Side-chain swaps in a minibinder against HPr

The target is an HPr family phosphocarrier protein from Bacillota, a small protein of the kind that relays phosphate during bacterial sugar uptake.

Target sequence: MVEEKVVLDNDIGLMGRPAANFIQTAKKFLADVYLERDHKVFNGKSIMSVLSMGAGKGAKFTLRTDGPDEKEALEALLTYLKHDITLY

The binder is a 65-residue helical minibinder that starts as: SSIEEIVELAKQLIDEFEGVSESERDIAAELIQELGSAPEGSKRYKKARDRLEEFLEALIAEYLQ

The site on the target combines hydrophobic side chains (Met15, Ala20, Ile47, Met48, Leu51) with polar ones (Asn21, Gln24, Ser46, Ser52) and the positively charged Arg17 and Lys27. The binder meets it mainly with its first and third helices.

Each mutant is built on the best design so far, called the template, and compared with it. All structures and outcomes here are computed predictions, not laboratory measurements.

The first mutant combines Ala10→Val in the binder's first helix with Leu52→Phe in its third, and is predicted to be harmless. Val10 only grazes the target, and Phe52 rests on target Met48 as leucine did. Binder Leu56 gains contact with that methionine, while binder Arg49 loses it and Glu57 lets go of target Ile47. The added bulk seems only to redistribute contacts, and the template stays.

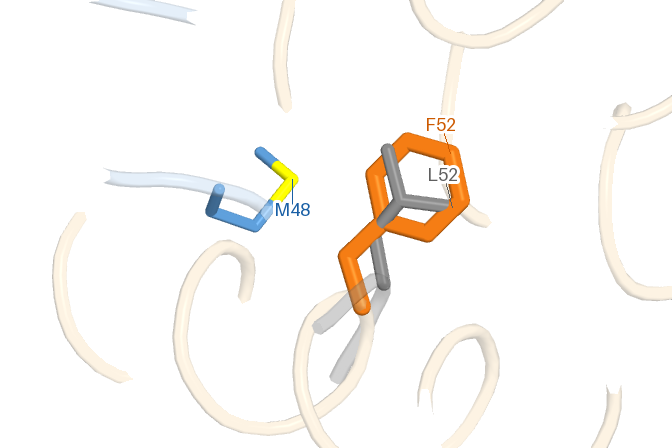
Leu52→Phe beside target Met48, with the old side chain in gray, the new one in orange and the target in blue. Only one of the repeated predictions is pictured each time, with dashes for its possible hydrogen bonds; only those that persist from model to model count as bonds in the text.

Glu16→Lys with Leu64→Arg comes out far behind in the prediction. In the template, Glu16 of the first helix lies against target Gly16 and Arg17 and hydrogen bonds to the arginine's backbone. Leu64, in the binder's tail, covers target Arg17, Ala20, Asn21 and Gln24. The mutant cannot be placed reliably, perhaps because the arginine repels both new positive charges.

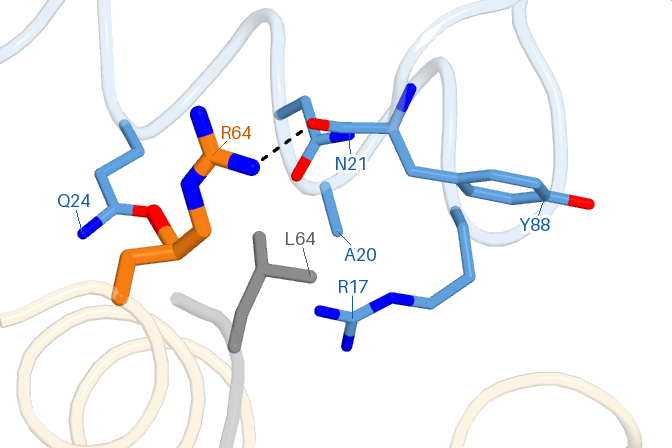
Leu64→Arg near target Arg17, Ala20, Asn21 and Gln24.

Pairing Glu16→Lys with Leu64→Phe is predicted to be very harmful, and again no dependable complex emerges. Keeping the tail hydrophobic brings no rescue, which casts suspicion on the shared lysine, although neither mutant isolates it.

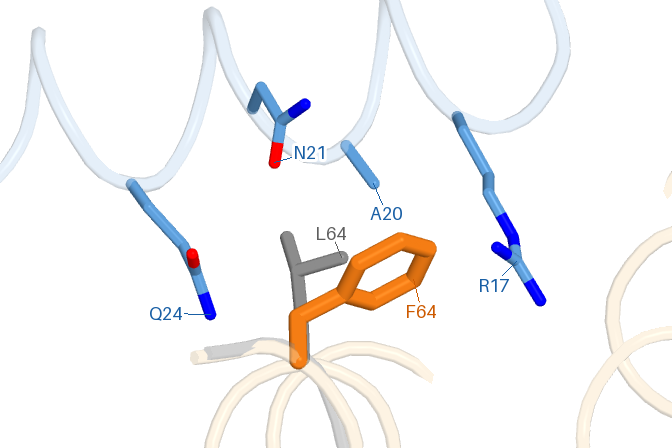
Leu64→Phe with target Arg17, Ala20, Asn21 and Gln24.

A mutant with Glu16→Gln and Glu53→Lys is predicted to bind much more weakly. Glu53, in the third helix, normally hydrogen bonds to target Ser46 and leans on Met48. The new contacts are uncertain, but lysine cannot accept a hydrogen bond, and losing both acids probably suits this site's basic residues poorly.

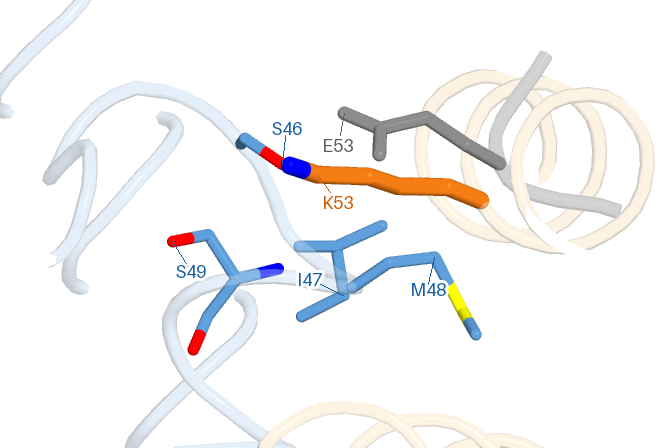
Glu53→Lys, laid onto the template's pose, beside target Ser46, Ile47, Met48 and Ser49.

Leu13→Ser and Arg49→Ile together fall far behind in the prediction. Leu13 of the first helix had nestled against target Gly16 and Ile47, and Arg49 of the third against Met48. A small polar serine would plausibly leave a gap in that packing, but the mutant has no trustworthy pose to confirm it.

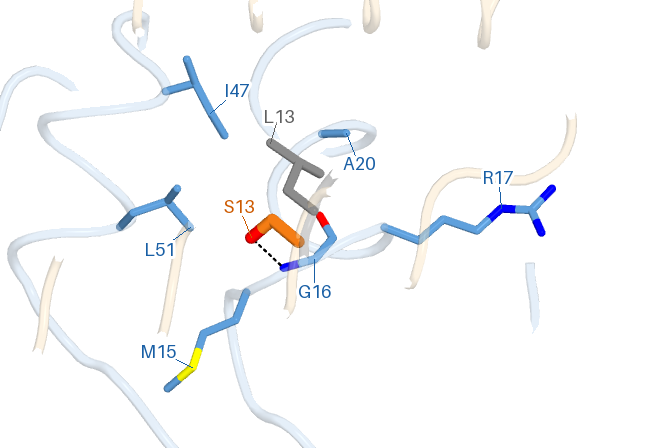
Leu13→Ser among target Met15, Gly16, Arg17, Ala20, Ile47 and Leu51.

Glu57→Asp with Ala61→Trp, both in the third helix, comes out ahead in the prediction. The shorter Asp57 keeps the salt bridge to target Lys27 but gives up its packing and hydrogen bond with Ile47. Trp61, like the alanine, only brushes target Gln24, while the backbone of binder Leu64 gains a hydrogen bond to that glutamine. The helix may sit more comfortably, though neither swap can be credited alone. Both enter the template.

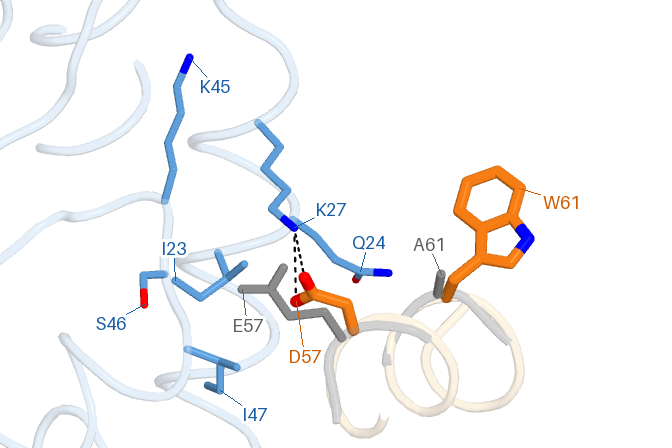
Glu57→Asp and Ala61→Trp with target Gln24, Lys27, Ile47 and their neighbors.

Arg49→Asn plus Glu53→Val is predicted to be strongly harmful. In the updated template, Arg49 touches target Met48, and Glu53 hydrogen bonds to target Ser46 and to the backbone of Ile47 and Met48. A carboxylate suits such a cluster of hydroxyl and amide groups at the start of a helix. Valine offers them no partner, which may be why the mutant finds no clear position on the target.

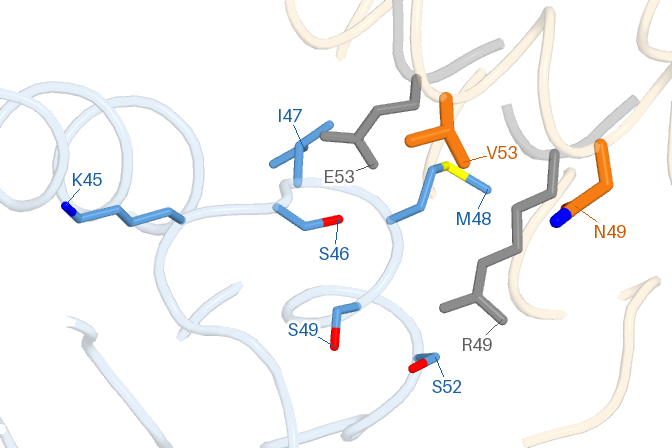
Arg49→Asn and Glu53→Val facing target Lys45 through Ser49 and Ser52.

With Ile6→Asn and Leu64→Trp, the design is predicted to bind far more weakly. Position 6, in the first helix, moves from target Ser52 to Met48. Trp64 still reaches target Arg17 and Ala20 but loses Asn21 and the hydrogen bond to Gln24. Binder Leu9 also leaves target Met15, while binder Leu13 and Leu56 pick up contacts, suggesting an unfavorable shift across the interface.

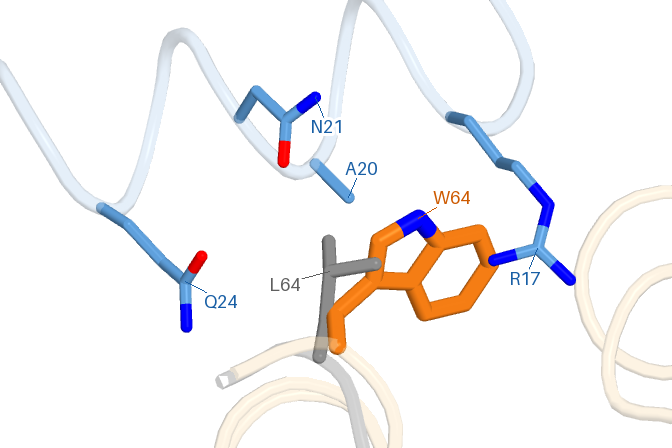
Leu64→Trp beside target Arg17, Ala20, Asn21 and Gln24.

Glu53→Met with Ile60→Leu lands far behind in the prediction, and its placement is unreliable. Ile60, in the third helix, had fitted against target Ala20, Gln24 and Ile47. Leucine's different branching might disturb that fit, while methionine has roughly glutamate's reach but lacks its hydrogen-bonding oxygens.

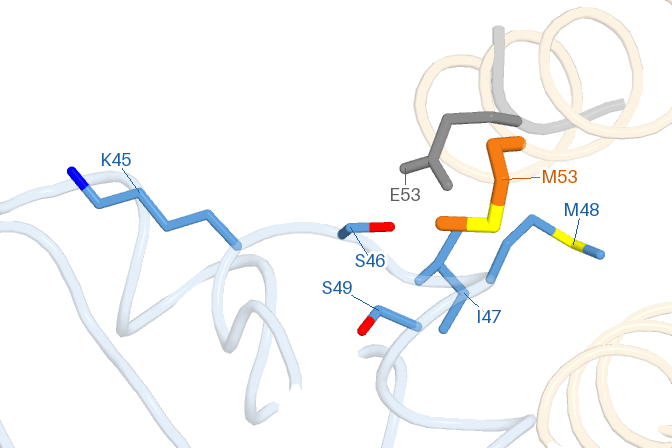
Glu53→Met, laid onto the template's pose, near target Lys45 through Ser49.

Leu9→Arg in the first helix and Leu35→Phe in the second give a mutant predicted to bind more tightly. Arg9 preserves leucine's contact with target Met15 and Leu51 and adds a hydrogen bond to the Leu51 backbone, as a long carbon chain with a polar tip can. Phe35 settles on target Met48, which Leu35 hardly reached. Either gain might outweigh the loss of the bond from binder Leu64 to target Gln24. Both swaps are carried forward.

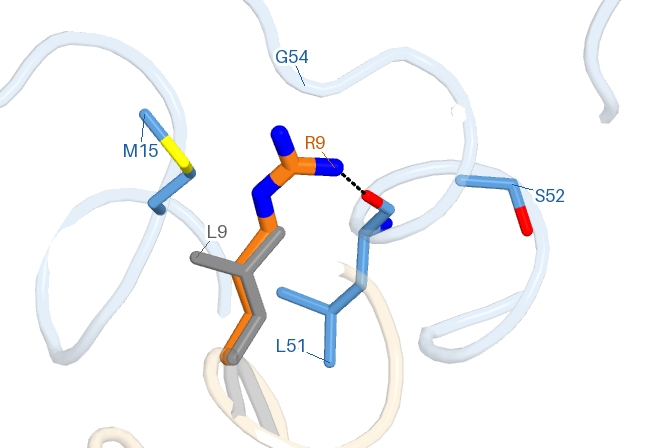
Leu9→Arg with target Met15, Leu51, Ser52 and Gly54.

Glu53→Asp with Gln65→Asn is predicted to be harmless, and the template is unchanged. Asp53 reproduces glutamate's hydrogen bonds to target Ser46 and the backbone of Ile47 and Met48, suggesting that the carboxylate matters more than chain length. At the binder's very end, residue 65 only skims target Gln24 in either form.

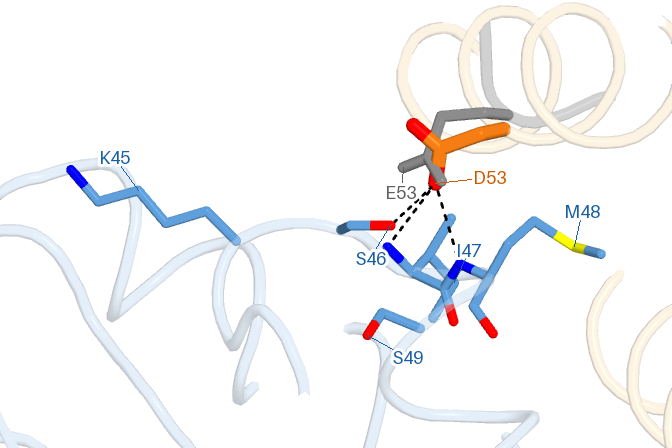
Glu53→Asp beside target Lys45 through Ser49.

Combining Arg9→Asn with Glu53→Ile is predicted to do great harm. Asn9 retains arginine's contacts, including the bond to target Leu51. Ile53 still touches target Met48 but loses all of glutamate's hydrogen bonds, and binder Arg49 slips off that methionine. A new backbone bond between binder Ser1 and target Ser52 does not compensate. Position 53 is the likelier cause.

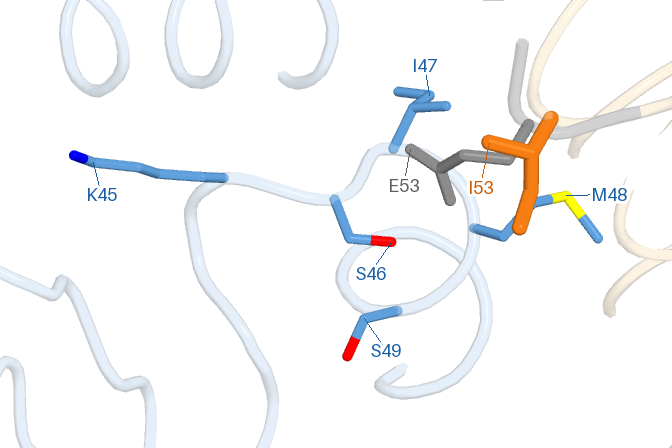
Glu53→Ile facing target Lys45 through Ser49.

Glu53→Asp and Leu64→Ala come out about level with the template in the prediction and are not kept. Aspartate again maintains the hydrogen bonds. Alanine scarcely reaches target Arg17, Ala20, Asn21 and Gln24, so leucine's packing there appears dispensable.

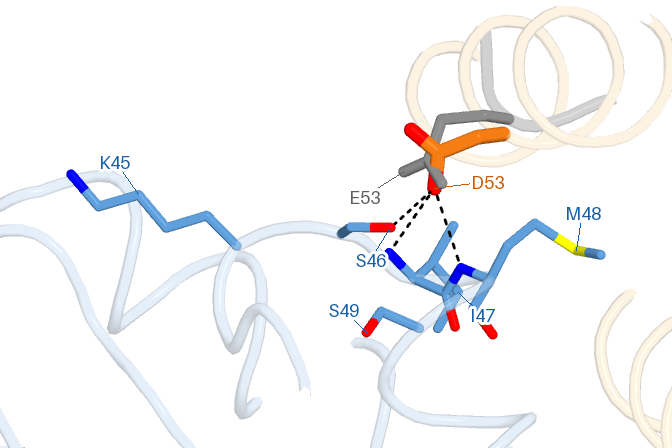
Glu53→Asp with target Ser46, Ile47, Met48 and their neighbors.

Phe35→Tyr alongside Leu64→Ala is predicted to be harmless, leaving the template as it is. Tyrosine's ring lies on target Met48 as phenylalanine's did. The tail again loses most of its contact, possibly offset as binder Ser1, Phe17 and Ile60 gain contacts with target Ser52, Arg17 and Gln24, respectively.

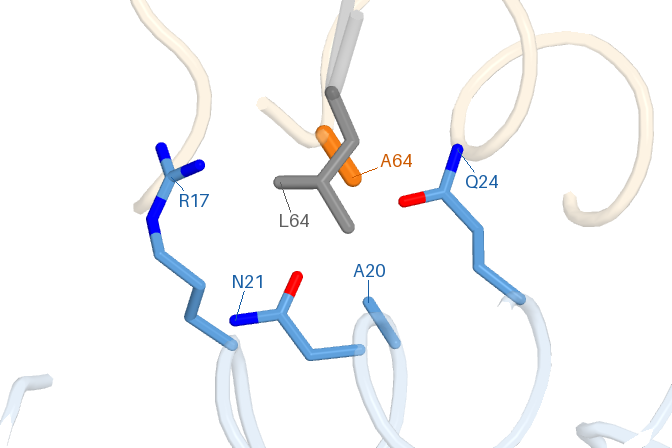
Leu64→Ala near target Arg17, Ala20, Asn21 and Gln24.

Ile6→Arg with Arg49→Ile comes out behind in the prediction. Arg6 sits against target Ser52 as isoleucine did, but Ile49 nearly loses touch with target Met48. The shorter, branched side chain may leave the methionine less covered, and a new bond from the backbone of binder Ile60 to target Gln24 does not restore the balance. Either swap could contribute.

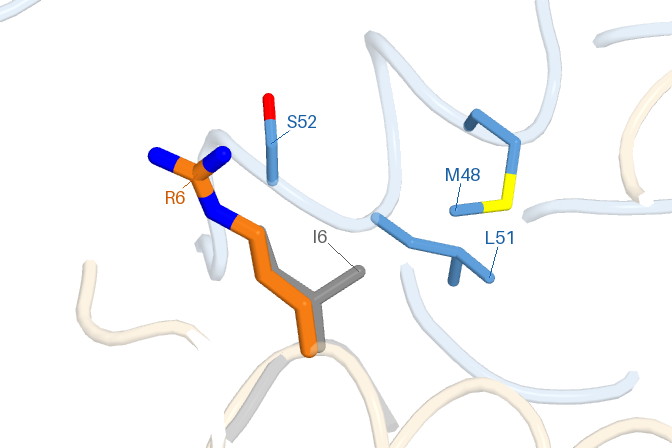
Ile6→Arg beside target Met48, Leu51 and Ser52.

The mutant carrying Glu16→Met and, in the adjoining loop, Phe17→Arg is predicted to bind much more weakly. Met16 keeps contact with target Gly16 but loses the packing and hydrogen bond with target Arg17, which binder Leu64 also releases. Phe17 had grazed target Ala20, whereas its replacement finds no lasting partner. Removing an acid and adding a base near the target's arginine probably creates a charge mismatch.

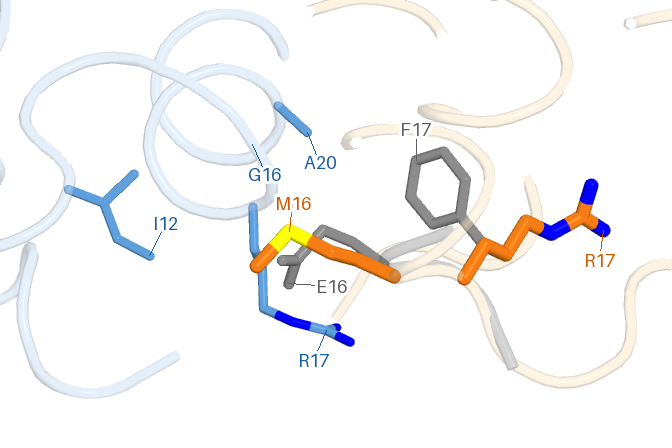
Glu16→Met and Phe17→Arg near target Ile12, Gly16, Arg17 and Ala20.

Glu53→Leu with Gln65→Glu is predicted to be very harmful. Residue 65 stays at the fringe, by target Gln24. Leu53 fits against target Ser46, Ile47 and Met48 without glutamate's hydrogen bonds, and binder Arg49 loses its hold on the methionine. Filling the space apparently cannot replace satisfying those polar groups.

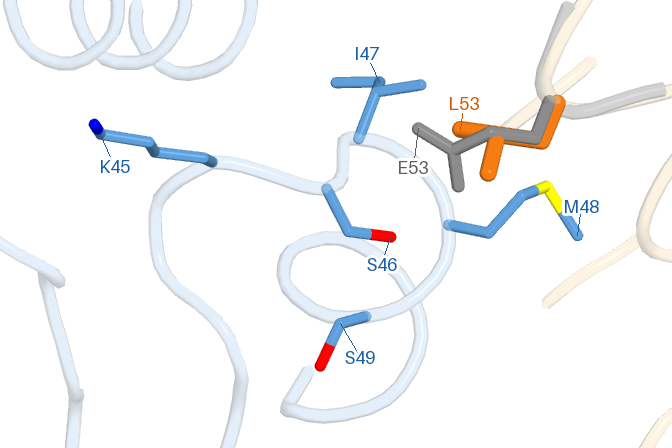
Glu53→Leu against target Lys45 through Ser49.

Glu53→Tyr and Ile60→Phe put the design far behind in the prediction, with no credible arrangement on the target. Tyrosine removes the carboxylate by target Ser46, and phenylalanine may be too bulky where isoleucine met target Ala20 and Ile47.

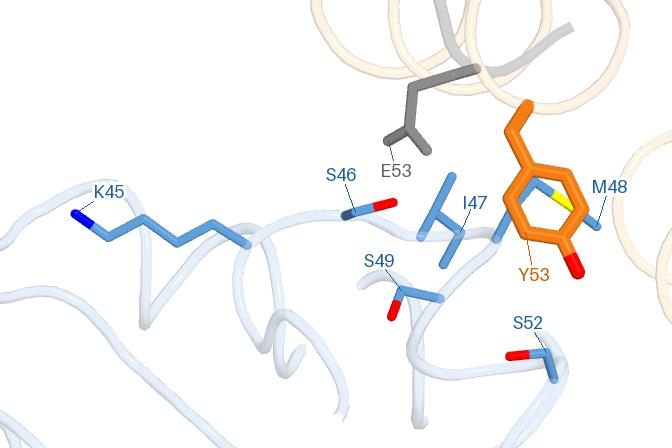
Glu53→Tyr with target Lys45 through Ser49 and Ser52.

The best design overall carries Leu9→Arg, Leu35→Phe, Glu57→Asp and Ala61→Trp. It comes out far ahead of the start in the prediction, and its interface is modelled with confidence.

Final sequence: SSIEEIVERAKQLIDEFEGVSESERDIAAELIQEFGSAPEGSKRYKKARDRLEEFLDALIWEYLQ

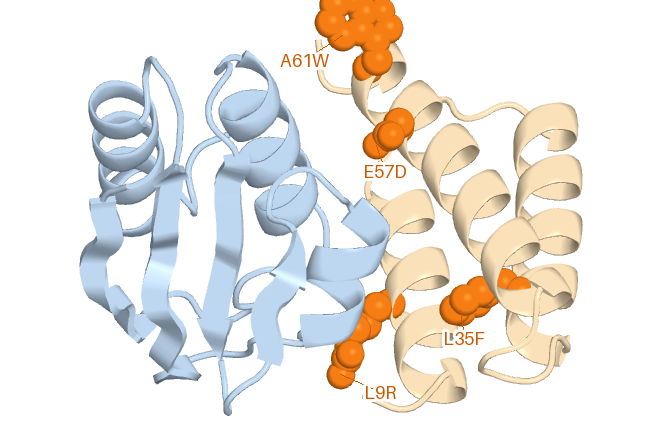
The whole final complex, with the target pale blue, the binder pale orange and the side chains that differ from the start as orange spheres.

The predictions most consistently favor a carboxylate, Glu or Asp, at binder position 53, hydrogen bonding to target Ser46 and the backbone of Ile47 and Met48. They also favor keeping binder Glu16 near target Arg17, and an acid at 57 opposite target Lys27, where Asp does best in company with binder Trp61. Because swaps come in pairs, these single-position preferences are inferences.

Between those polar anchors, the favored design covers target Ile47 with binder Leu13, Leu56 and Ile60, and surrounds target Met48 with binder Arg49, Leu52 and an aromatic ring at 35. Binder Arg9 combines packing with a hydrogen bond at target Leu51, and Ile6 rests on target Ser52. The tail is more forgiving, accepting Ala at 64 and Asn at 65. The predictions argue against hydrophobic, aromatic or basic residues at binder position 53, against losing the acid at 16 or adding positive charge nearby, and, less certainly, against shortening 13 or 49 or reshaping 6 or 60.